User: The target is a KfrA N-terminal DNA-binding domain-containing protein from Inquilinus, and the binder is a 94-residue minibinder.

Target: MTAAESFVDEMRELVRLAAYPGEPGETVKGSIRRAARRLRISFTQCRRLWYGERAAILAHEVEEIRRRAAAVLEEVEAAADHKLELVRAKRASLQQREHQCAA

Starting binder: SRREAKELFRRMFRAFLRLMIRLQDEKERRHRRRRDDDDDDDDEEENVRASMSSAAFDSFIQSAADLYDALESGDSAAARRALAALLRMIGLAQ

Computed backbone of the complex, before any changes:
């Protein structure tokens, strides 16, 4: 595996991660657009990275995308944490209503 | 501890994301290799990839909630079941 192939695979993973979580009914084009916005790169460049095209990418662009993707990952993790809290709160509310109704 | 459980959740969630991305990527690569005719069905392939499986994400969140609920109630059997489910979802075989 060459270093160039490693960068291509890494960049493909990072742009796809930046689109996560997807919205219901979202097309791939919509996902690419959102990832491009979050990573602050053009739609065309994001699409090329998304499909693993061997378009030229400069070393400073790779480093910028890595840094921005790390920030997006923190946002995605915070959103997942929030989703978990909402699920647990809803469960607790439903359990409380069931106990009160049974009384 | 609650702080330790939250850090564990975030690490497992990162592993879950990377696995989902790899699985989707492998599915897309297989579709490209099998498509060898003149028809261009990129729109269908793009639509299939529109969302990373929301059912898988929902299952991950529900199993994480199961783990938290089991830990709070002290139900160690339920906690073990929830943890096993989470480990399967991130590719760590049980």
């Amino acid at each position: 595996m060459t270093a160039a192939e490693s960068f291509v695979d890494e960049m493909r993973e990072l742009v796809r991660l930046a689109a996560y979580p997807g919205e219901p009914g979202e097309t791939v084009k919509g996902s690419i657009r959102r990832a491009a916005r979050r990573l602050r790169i053009s739609f065309t460049q994001c699409r090329r990275l998304w499909y693993g095209e061997r378009a030229a990418i400069l070393a400073h662009e790779v480093e910028e995308i890595r840094r921005r993707a790390a920030a997006v990952l923190e946002e995605v993790e915070a959103a997942a944490d929030h989703k978990l809290e909402l699920v647990r709160a809803k469960r607790a509310s439903l359990q409380q209503r069931e106990h009160q109704c049974a009384a | 501890s609650r702080r330790e459980a939250k850090e564990l959740f975030r690490r497992m969630f990162r592993a879950f994301l990377r696995l989902m991305i790899r699985l989707q990527d492998e599915k897309e690569r297989r579709h490209r290799r099998r498509r060898d005719d003149d028809d261009d069905d990129d729109d269908e392939e793009e639509n299939v990839r529109a969302s990373m499986s929301s059912a898988a994400f929902d299952s991950f969140i529900q199993s994480a909630a199961d783990l938290y609920d089991a830990l709070e109630s002290g139900d160690s059997a339920a906690a073990r079941r929830a943890l096993a489910a989470l480990l399967r979802m991130i590719g760590l075989a049980q």

What is the site like?

Reply: The binder's first helix meets acidic target residues, including Glu13, Glu77 and Glu74, while its second faces basic Lys83, Arg88 and Arg91. Target Tyr20, Ala80 and Leu84 offer nonpolar surface. All structures and binding outcomes here are computed predictions, not measurements.

User: Binder Arg14 touches target Leu73 and pairs with Glu77; Arg18 pairs with target Glu13. Arg14Phe/Arg18Lys: keep or toss?

Reply: Either; predicted binding is about the same, so the start remains the current lead. Phe14 finds no steady partner and Lys18 only grazes target Glu13, suggesting neither salt bridge is essential.

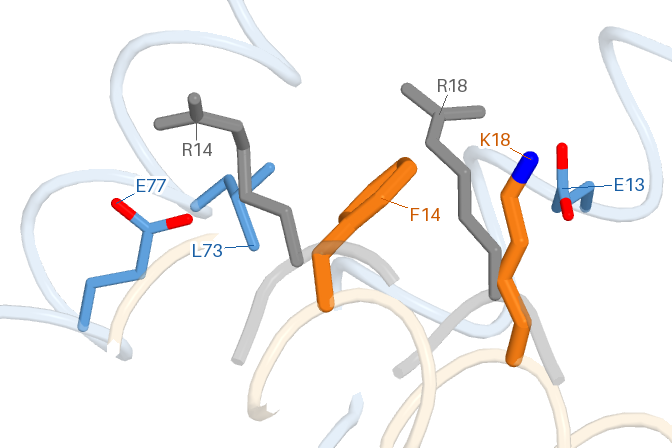
Arg14Phe/Arg18Lys near target Glu13, Leu73 and Glu77, with old side chains gray, new ones orange and target residues blue. Throughout, dashed lines are the polar contacts of just the one model drawn; only those that persist from model to model count as bonds in the text.

User: Categorise Glu45Gln/Glu46Pro. Glu45 brushes target Val28; Glu46 has no stable contact.

Reply: Affinity-neutral as modelled, and not adopted. Gln45 gains a backbone hydrogen bond to target Val28 and Pro46 skims that region, without evident benefit.

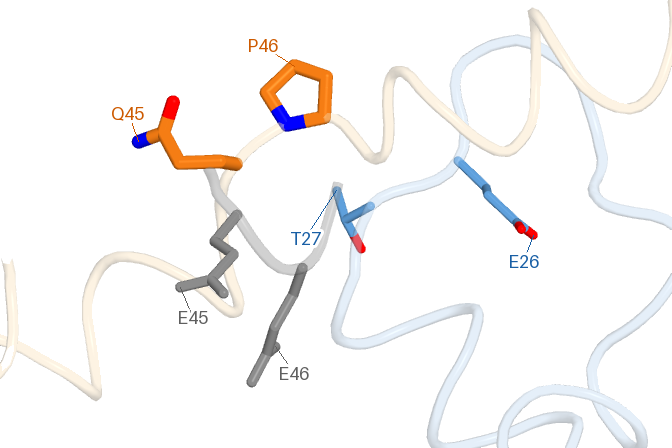
Glu45Gln/Glu46Pro near target Glu26 and Thr27, with the old binder overlaid on the new pose.

User: Ala50 hardly reaches target Glu26. What does Ala50Ile do to affinity?

Reply: Raises it, by prediction, making this mutant the current lead. Ile50 forms a backbone hydrogen bond with target Glu26 and nestles against it, Thr27, Val28 and Ser31. Binder Glu46 adds backbone bonds to target Val28 and Lys29, so the whole segment may be better seated.

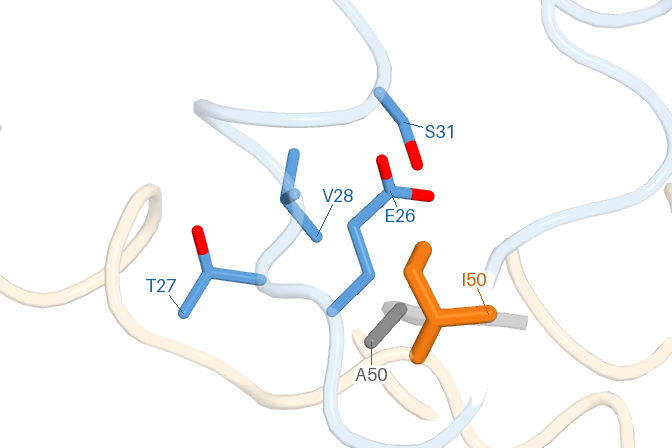
Ala50Ile with target Glu26, Thr27, Val28 and Ser31.

User: Val48 rests on target Val28, and Ile50 holds that patch around target Glu26. Val48Arg/Ile50Ser: keep or toss?

Reply: Either; computed binding hardly moves, and the lead stays. Both positions lose their packing but retain their backbone bonds, which may matter more here than side-chain bulk.

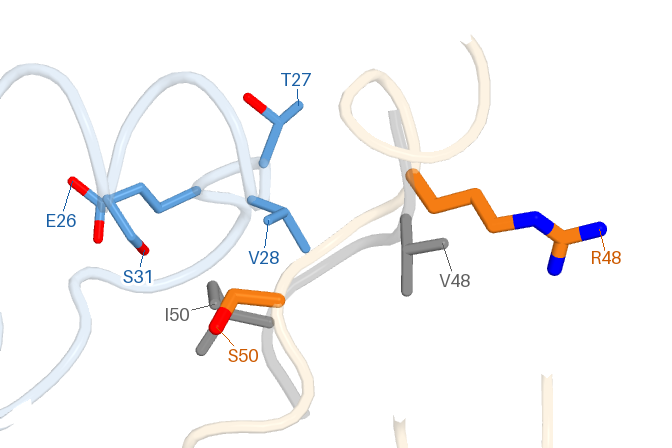
Val48Arg/Ile50Ser with target Glu26, Thr27, Val28 and Ser31.

User: Categorise Arg10Trp/Arg18Tyr. Arg10 bridges to target Glu74, Glu77 and Asp81, and Arg18 to target Glu13.

Reply: Affinity-reducing in the prediction, so it is dropped. Trp10 merely brushes target Asp81, while Tyr18 leans on target Glu13. Neutral aromatics probably compensate poorly for the lost charge pairing.

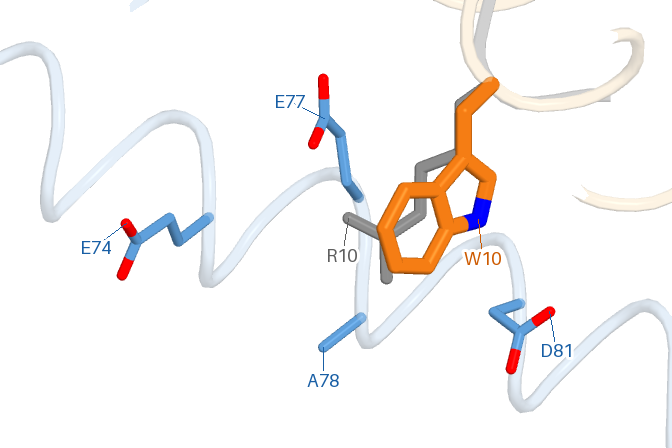
Arg10Trp with target Glu74, Glu77 and Asp81.

User: Phe13 lies against target Val76, Glu77 and Ala80, and Ala65 against target Arg91. What does Phe13Leu/Ala65Tyr do?

Reply: It greatly reduces predicted affinity. Leu13 falls short of target Ala80, while Tyr65 spreads over target Leu84, Val87, Arg88 and Arg91. Either the missing phenyl ring or crowding by tyrosine could be responsible.

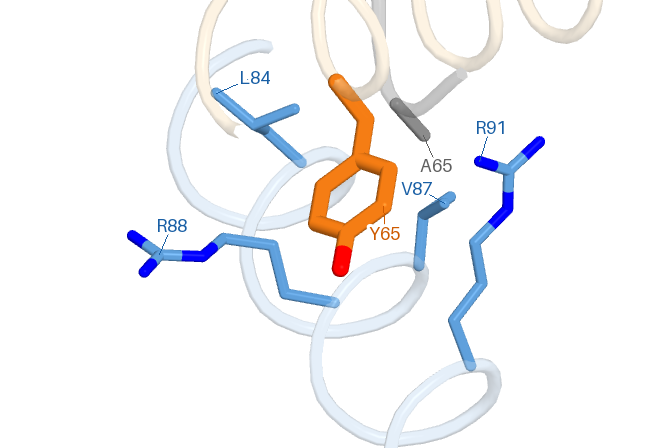
Ala65Tyr with target Leu84, Val87, Arg88 and Arg91.

User: Phe9Tyr/Arg14Met/Asn47His/Asp69Glu: keep or toss? Phe9 covers target Ala80, Asp81 and Leu84, and Asn47 grazes target Thr27. Arg14 pairs with target Glu77, and Asp69 with target Arg88 and Arg91.

Reply: Toss; modelled binding worsens. Tyr9 retains only target Leu84, Met14 shifts to target Leu73, and Glu69 loses target Arg88. These changes may outweigh the new backbone bond from His47 to target Val28.

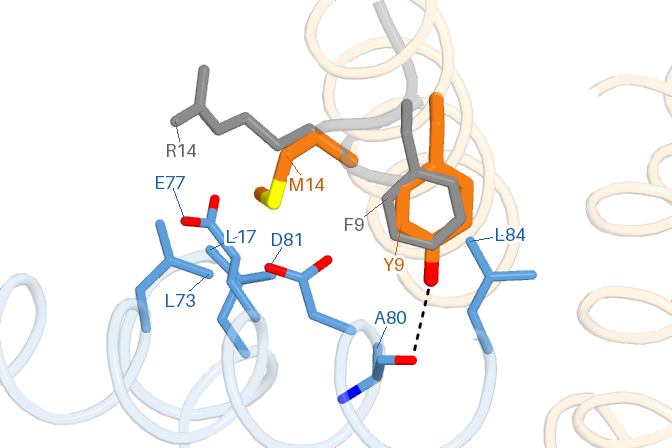
Phe9Tyr/Arg14Met with target Leu73, Glu77, Ala80, Asp81 and Leu84.

User: Categorise Arg14Ile/Asn47His, starting from those same contacts with target Glu77 and Thr27.

Reply: Affinity-reducing, as computed. Ile14 scarcely meets target Glu77, His47 has no steady partner, and binder Glu46 loses its backbone bonds. Since an earlier mutant tolerated losing Arg14, His47 is a plausible but unproven cause.

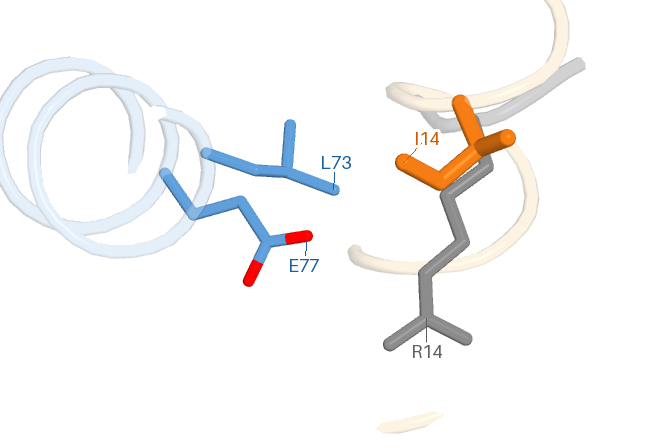
Arg14Ile with target Leu73 and Glu77.

User: Neither Ala5 nor Ser53 consistently touches the target. What does Ala5Glu/Ser53Gln do?

Reply: It raises predicted affinity, and both mutations join the current lead. Gln53 lies against target Tyr20 and hydrogen-bonds to the backbone of Gly22, while Glu5 stays out of contact. Glutamine's longer reach is the likelier explanation, though it is not tested alone.

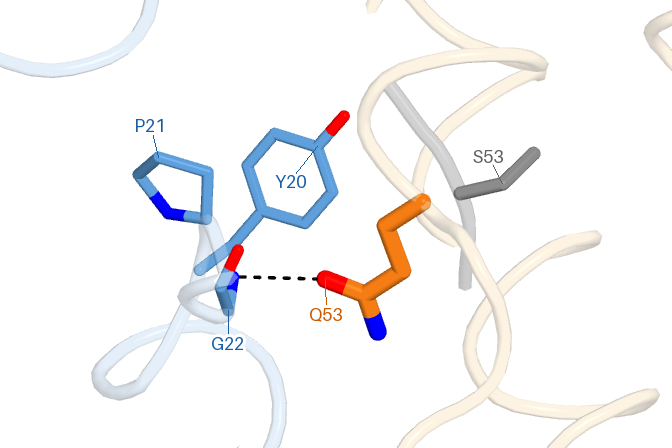
Ser53Gln with target Tyr20, Pro21 and Gly22.

User: Phe9Lys/Glu46Leu/Gln62Trp/Tyr68Gln: keep or toss? Phe9 and Tyr68 share target Leu84, Gln62 bonds to target Arg91, and Glu46 engages target Val28, Lys29, Arg47 and Tyr51.

Reply: Toss; expected binding is far worse. Lys9 pairs with target Asp81 and Glu85, and Trp62 covers target Val87 and Arg91, but Leu46 keeps almost no contact. Neither Lys9 nor Gln68 reaches target Leu84, so lost hydrophobic packing probably contributes.

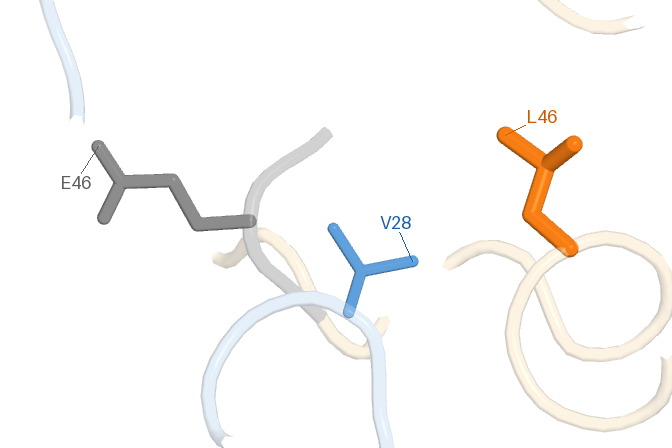
Glu46Leu near target Val28, with the old binder overlaid on the new pose.

User: Categorise Arg29Gln/Ile50Leu/Gln53Pro/Ile61Met. Arg29 sits near like-charged target Arg12, Ile50 and Gln53 hold the target loop from Tyr20 to Thr27, and Ile61 meets target Lys83, Leu84 and Val87.

Reply: Affinity-reducing, by prediction. Gln29, Leu50 and Pro53 have no lasting contacts, and Met61 trades target Val87 for Ala80. Releasing the loop may cost more than easing the repulsion gains.

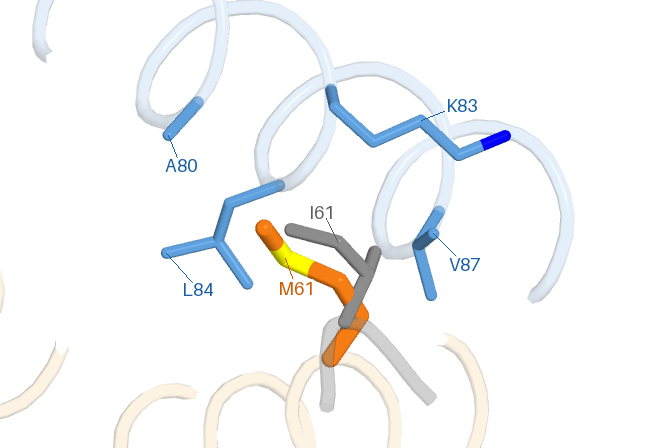
Ile61Met with target Ala80, Lys83, Leu84 and Val87.

User: Gln53 contacts target Tyr20 and Gly22; Asp66 pairs with target Arg91. What does Gln53Ile/Asp66Val do?

Reply: It reduces modelled affinity. Ile53 and Val66 still touch target Tyr20 and Arg91 respectively, but nonpolar side chains cannot supply the hydrogen bond or salt bridge, which likely explains the decline.

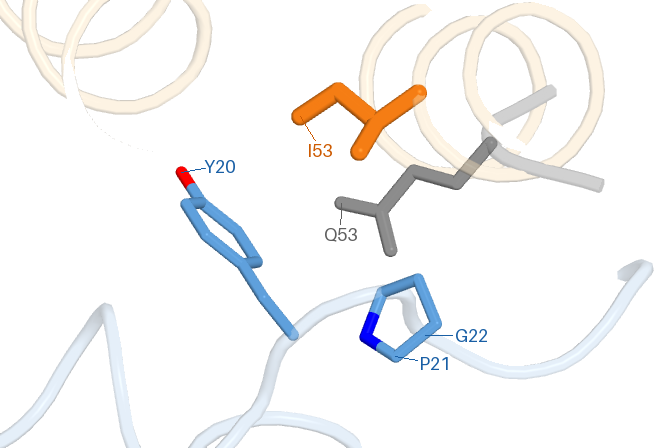
Gln53Ile with target Tyr20, Pro21 and Gly22.

User: Arg10Tyr/Phe13Gln/Asn47Asp/Arg49Asn: keep or toss? Arg10 and Phe13 grip the target helix around Glu77, Asn47 brushes target Thr27, and Arg49 bonds to target Gly25.

Reply: Toss; predicted binding falls sharply. Tyr10 touches target Glu77 and Asp81 without salt bridges, Gln13 loses target Val76 and Ala80, and Asp47 and Asn49 make little or no contact. Both mutants replacing Phe13 fare badly, suggesting its ring matters.

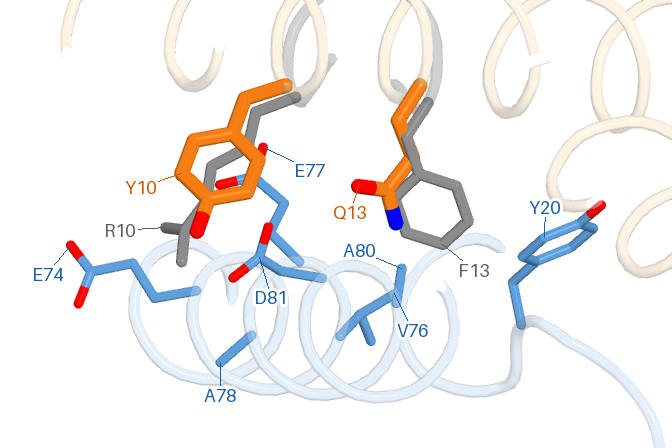
Arg10Tyr/Phe13Gln with target Glu74, Val76, Glu77, Ala80 and Asp81.

User: Categorise Phe9Glu/Arg14Lys/Glu46Ser/Ile61Ala. Phe9 and Ile61 share target Leu84, Arg14 pairs with target Glu77, and Glu46 bonds to target Val28 and Lys29.

Reply: Strongly affinity-reducing, as computed. The binder cannot be placed reliably, so no new contacts explain this. Stripping hydrophobic side chains and putting an acid near target Asp81 could both hurt.

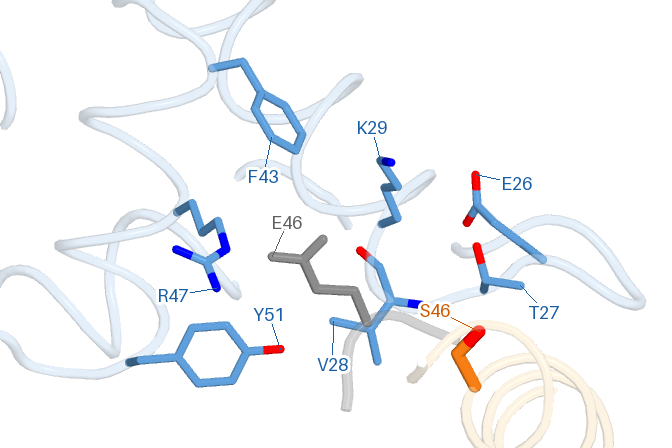
Glu46Ser near target Val28, Lys29, Arg47 and Tyr51, with the mutant overlaid on the earlier pose.

User: What does Leu19Asn/Asp25Glu/Val48Ala/Phe57Tyr do? Leu19 has no steady partner, Asp25 pairs with target Arg12 and Arg16, Val48 holds target Val28, and Phe57 meets target Ala80 and Lys83.

Reply: It raises predicted affinity, and all four enter the current lead. Tyr57 spans target Tyr20, Pro21 and Ala80, Glu25 lies against and pairs with target Arg12, and Asn19 and Ala48 lack stable contacts. Tyrosine linking the target's loop and helix may help, but its share is not isolated.

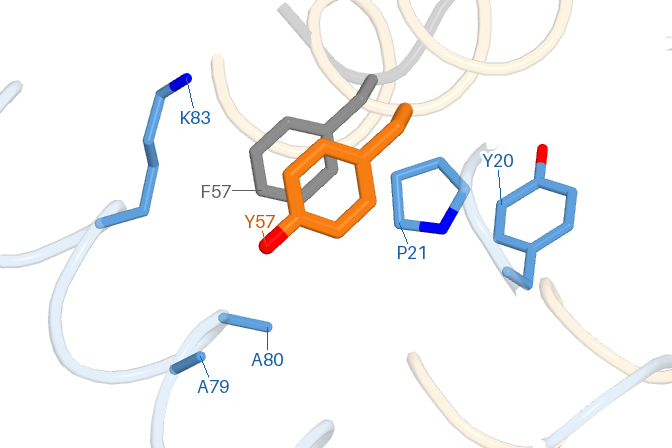
Phe57Tyr with target Tyr20, Pro21, Ala80 and Lys83.

User: Arg33Ala/Arg34Asn changes binder loop residues with no regular target contact. Keep or toss?

Reply: Either; modelled binding is essentially unchanged, and the lead stays. The replacements do not engage the target either.

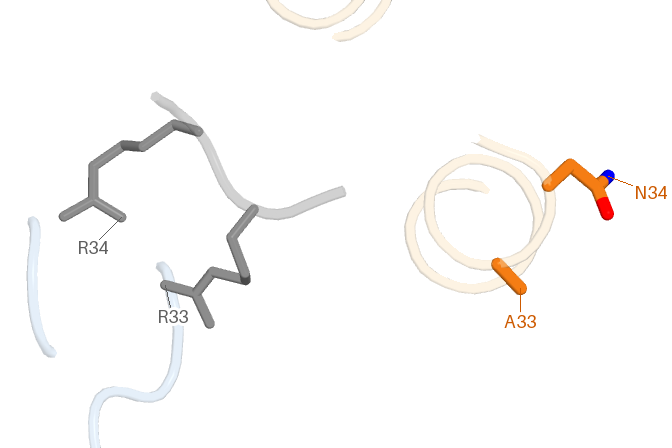
Arg33Ala/Arg34Asn, with the old binder overlaid on the new pose and no target residue near enough to draw.

User: Which design is best overall?

Reply: The one carrying Ala5Glu/Leu19Asn/Asp25Glu/Val48Ala/Ala50Ile/Ser53Gln/Phe57Tyr. It is predicted to bind far better than the start, with a confidently modelled interface.

Sequence: SRREEKELFRRMFRAFLRNMIRLQEEKERRHRRRRDDDDDDDDEEENARISMQSAAYDSFIQSAADLYDALESGDSAAARRALAALLRMIGLAQ

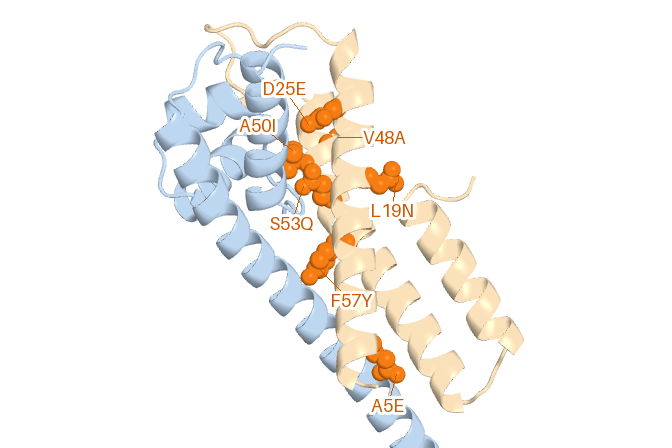
The whole complex, with the target pale blue, the binder pale orange and mutated side chains as orange spheres.

User: What does this target want from a binder?

Reply: The predictions favor hydrophobic binder residues Phe9, Phe13, Ile61 and Tyr68 over the target helix around Ala80 and Leu84. Complementary charges surround them: binder Arg10 by target Asp81, and binder Asp66, Asp69 and Glu72 by target Arg88 and Arg91. Farther along, binder Glu25 meets target Arg12.

At the target loop, they favor a well-seated position 50, with isoleucine preferred to alanine, a hydrogen-bond donor such as Gln53, and an aromatic Tyr57. Most mutations come in groups, so individual roles remain inferences. The predictions argue against replacing Phe9 or Phe13, swapping Arg10 for an aromatic, or giving up the hydrogen bonds to that loop.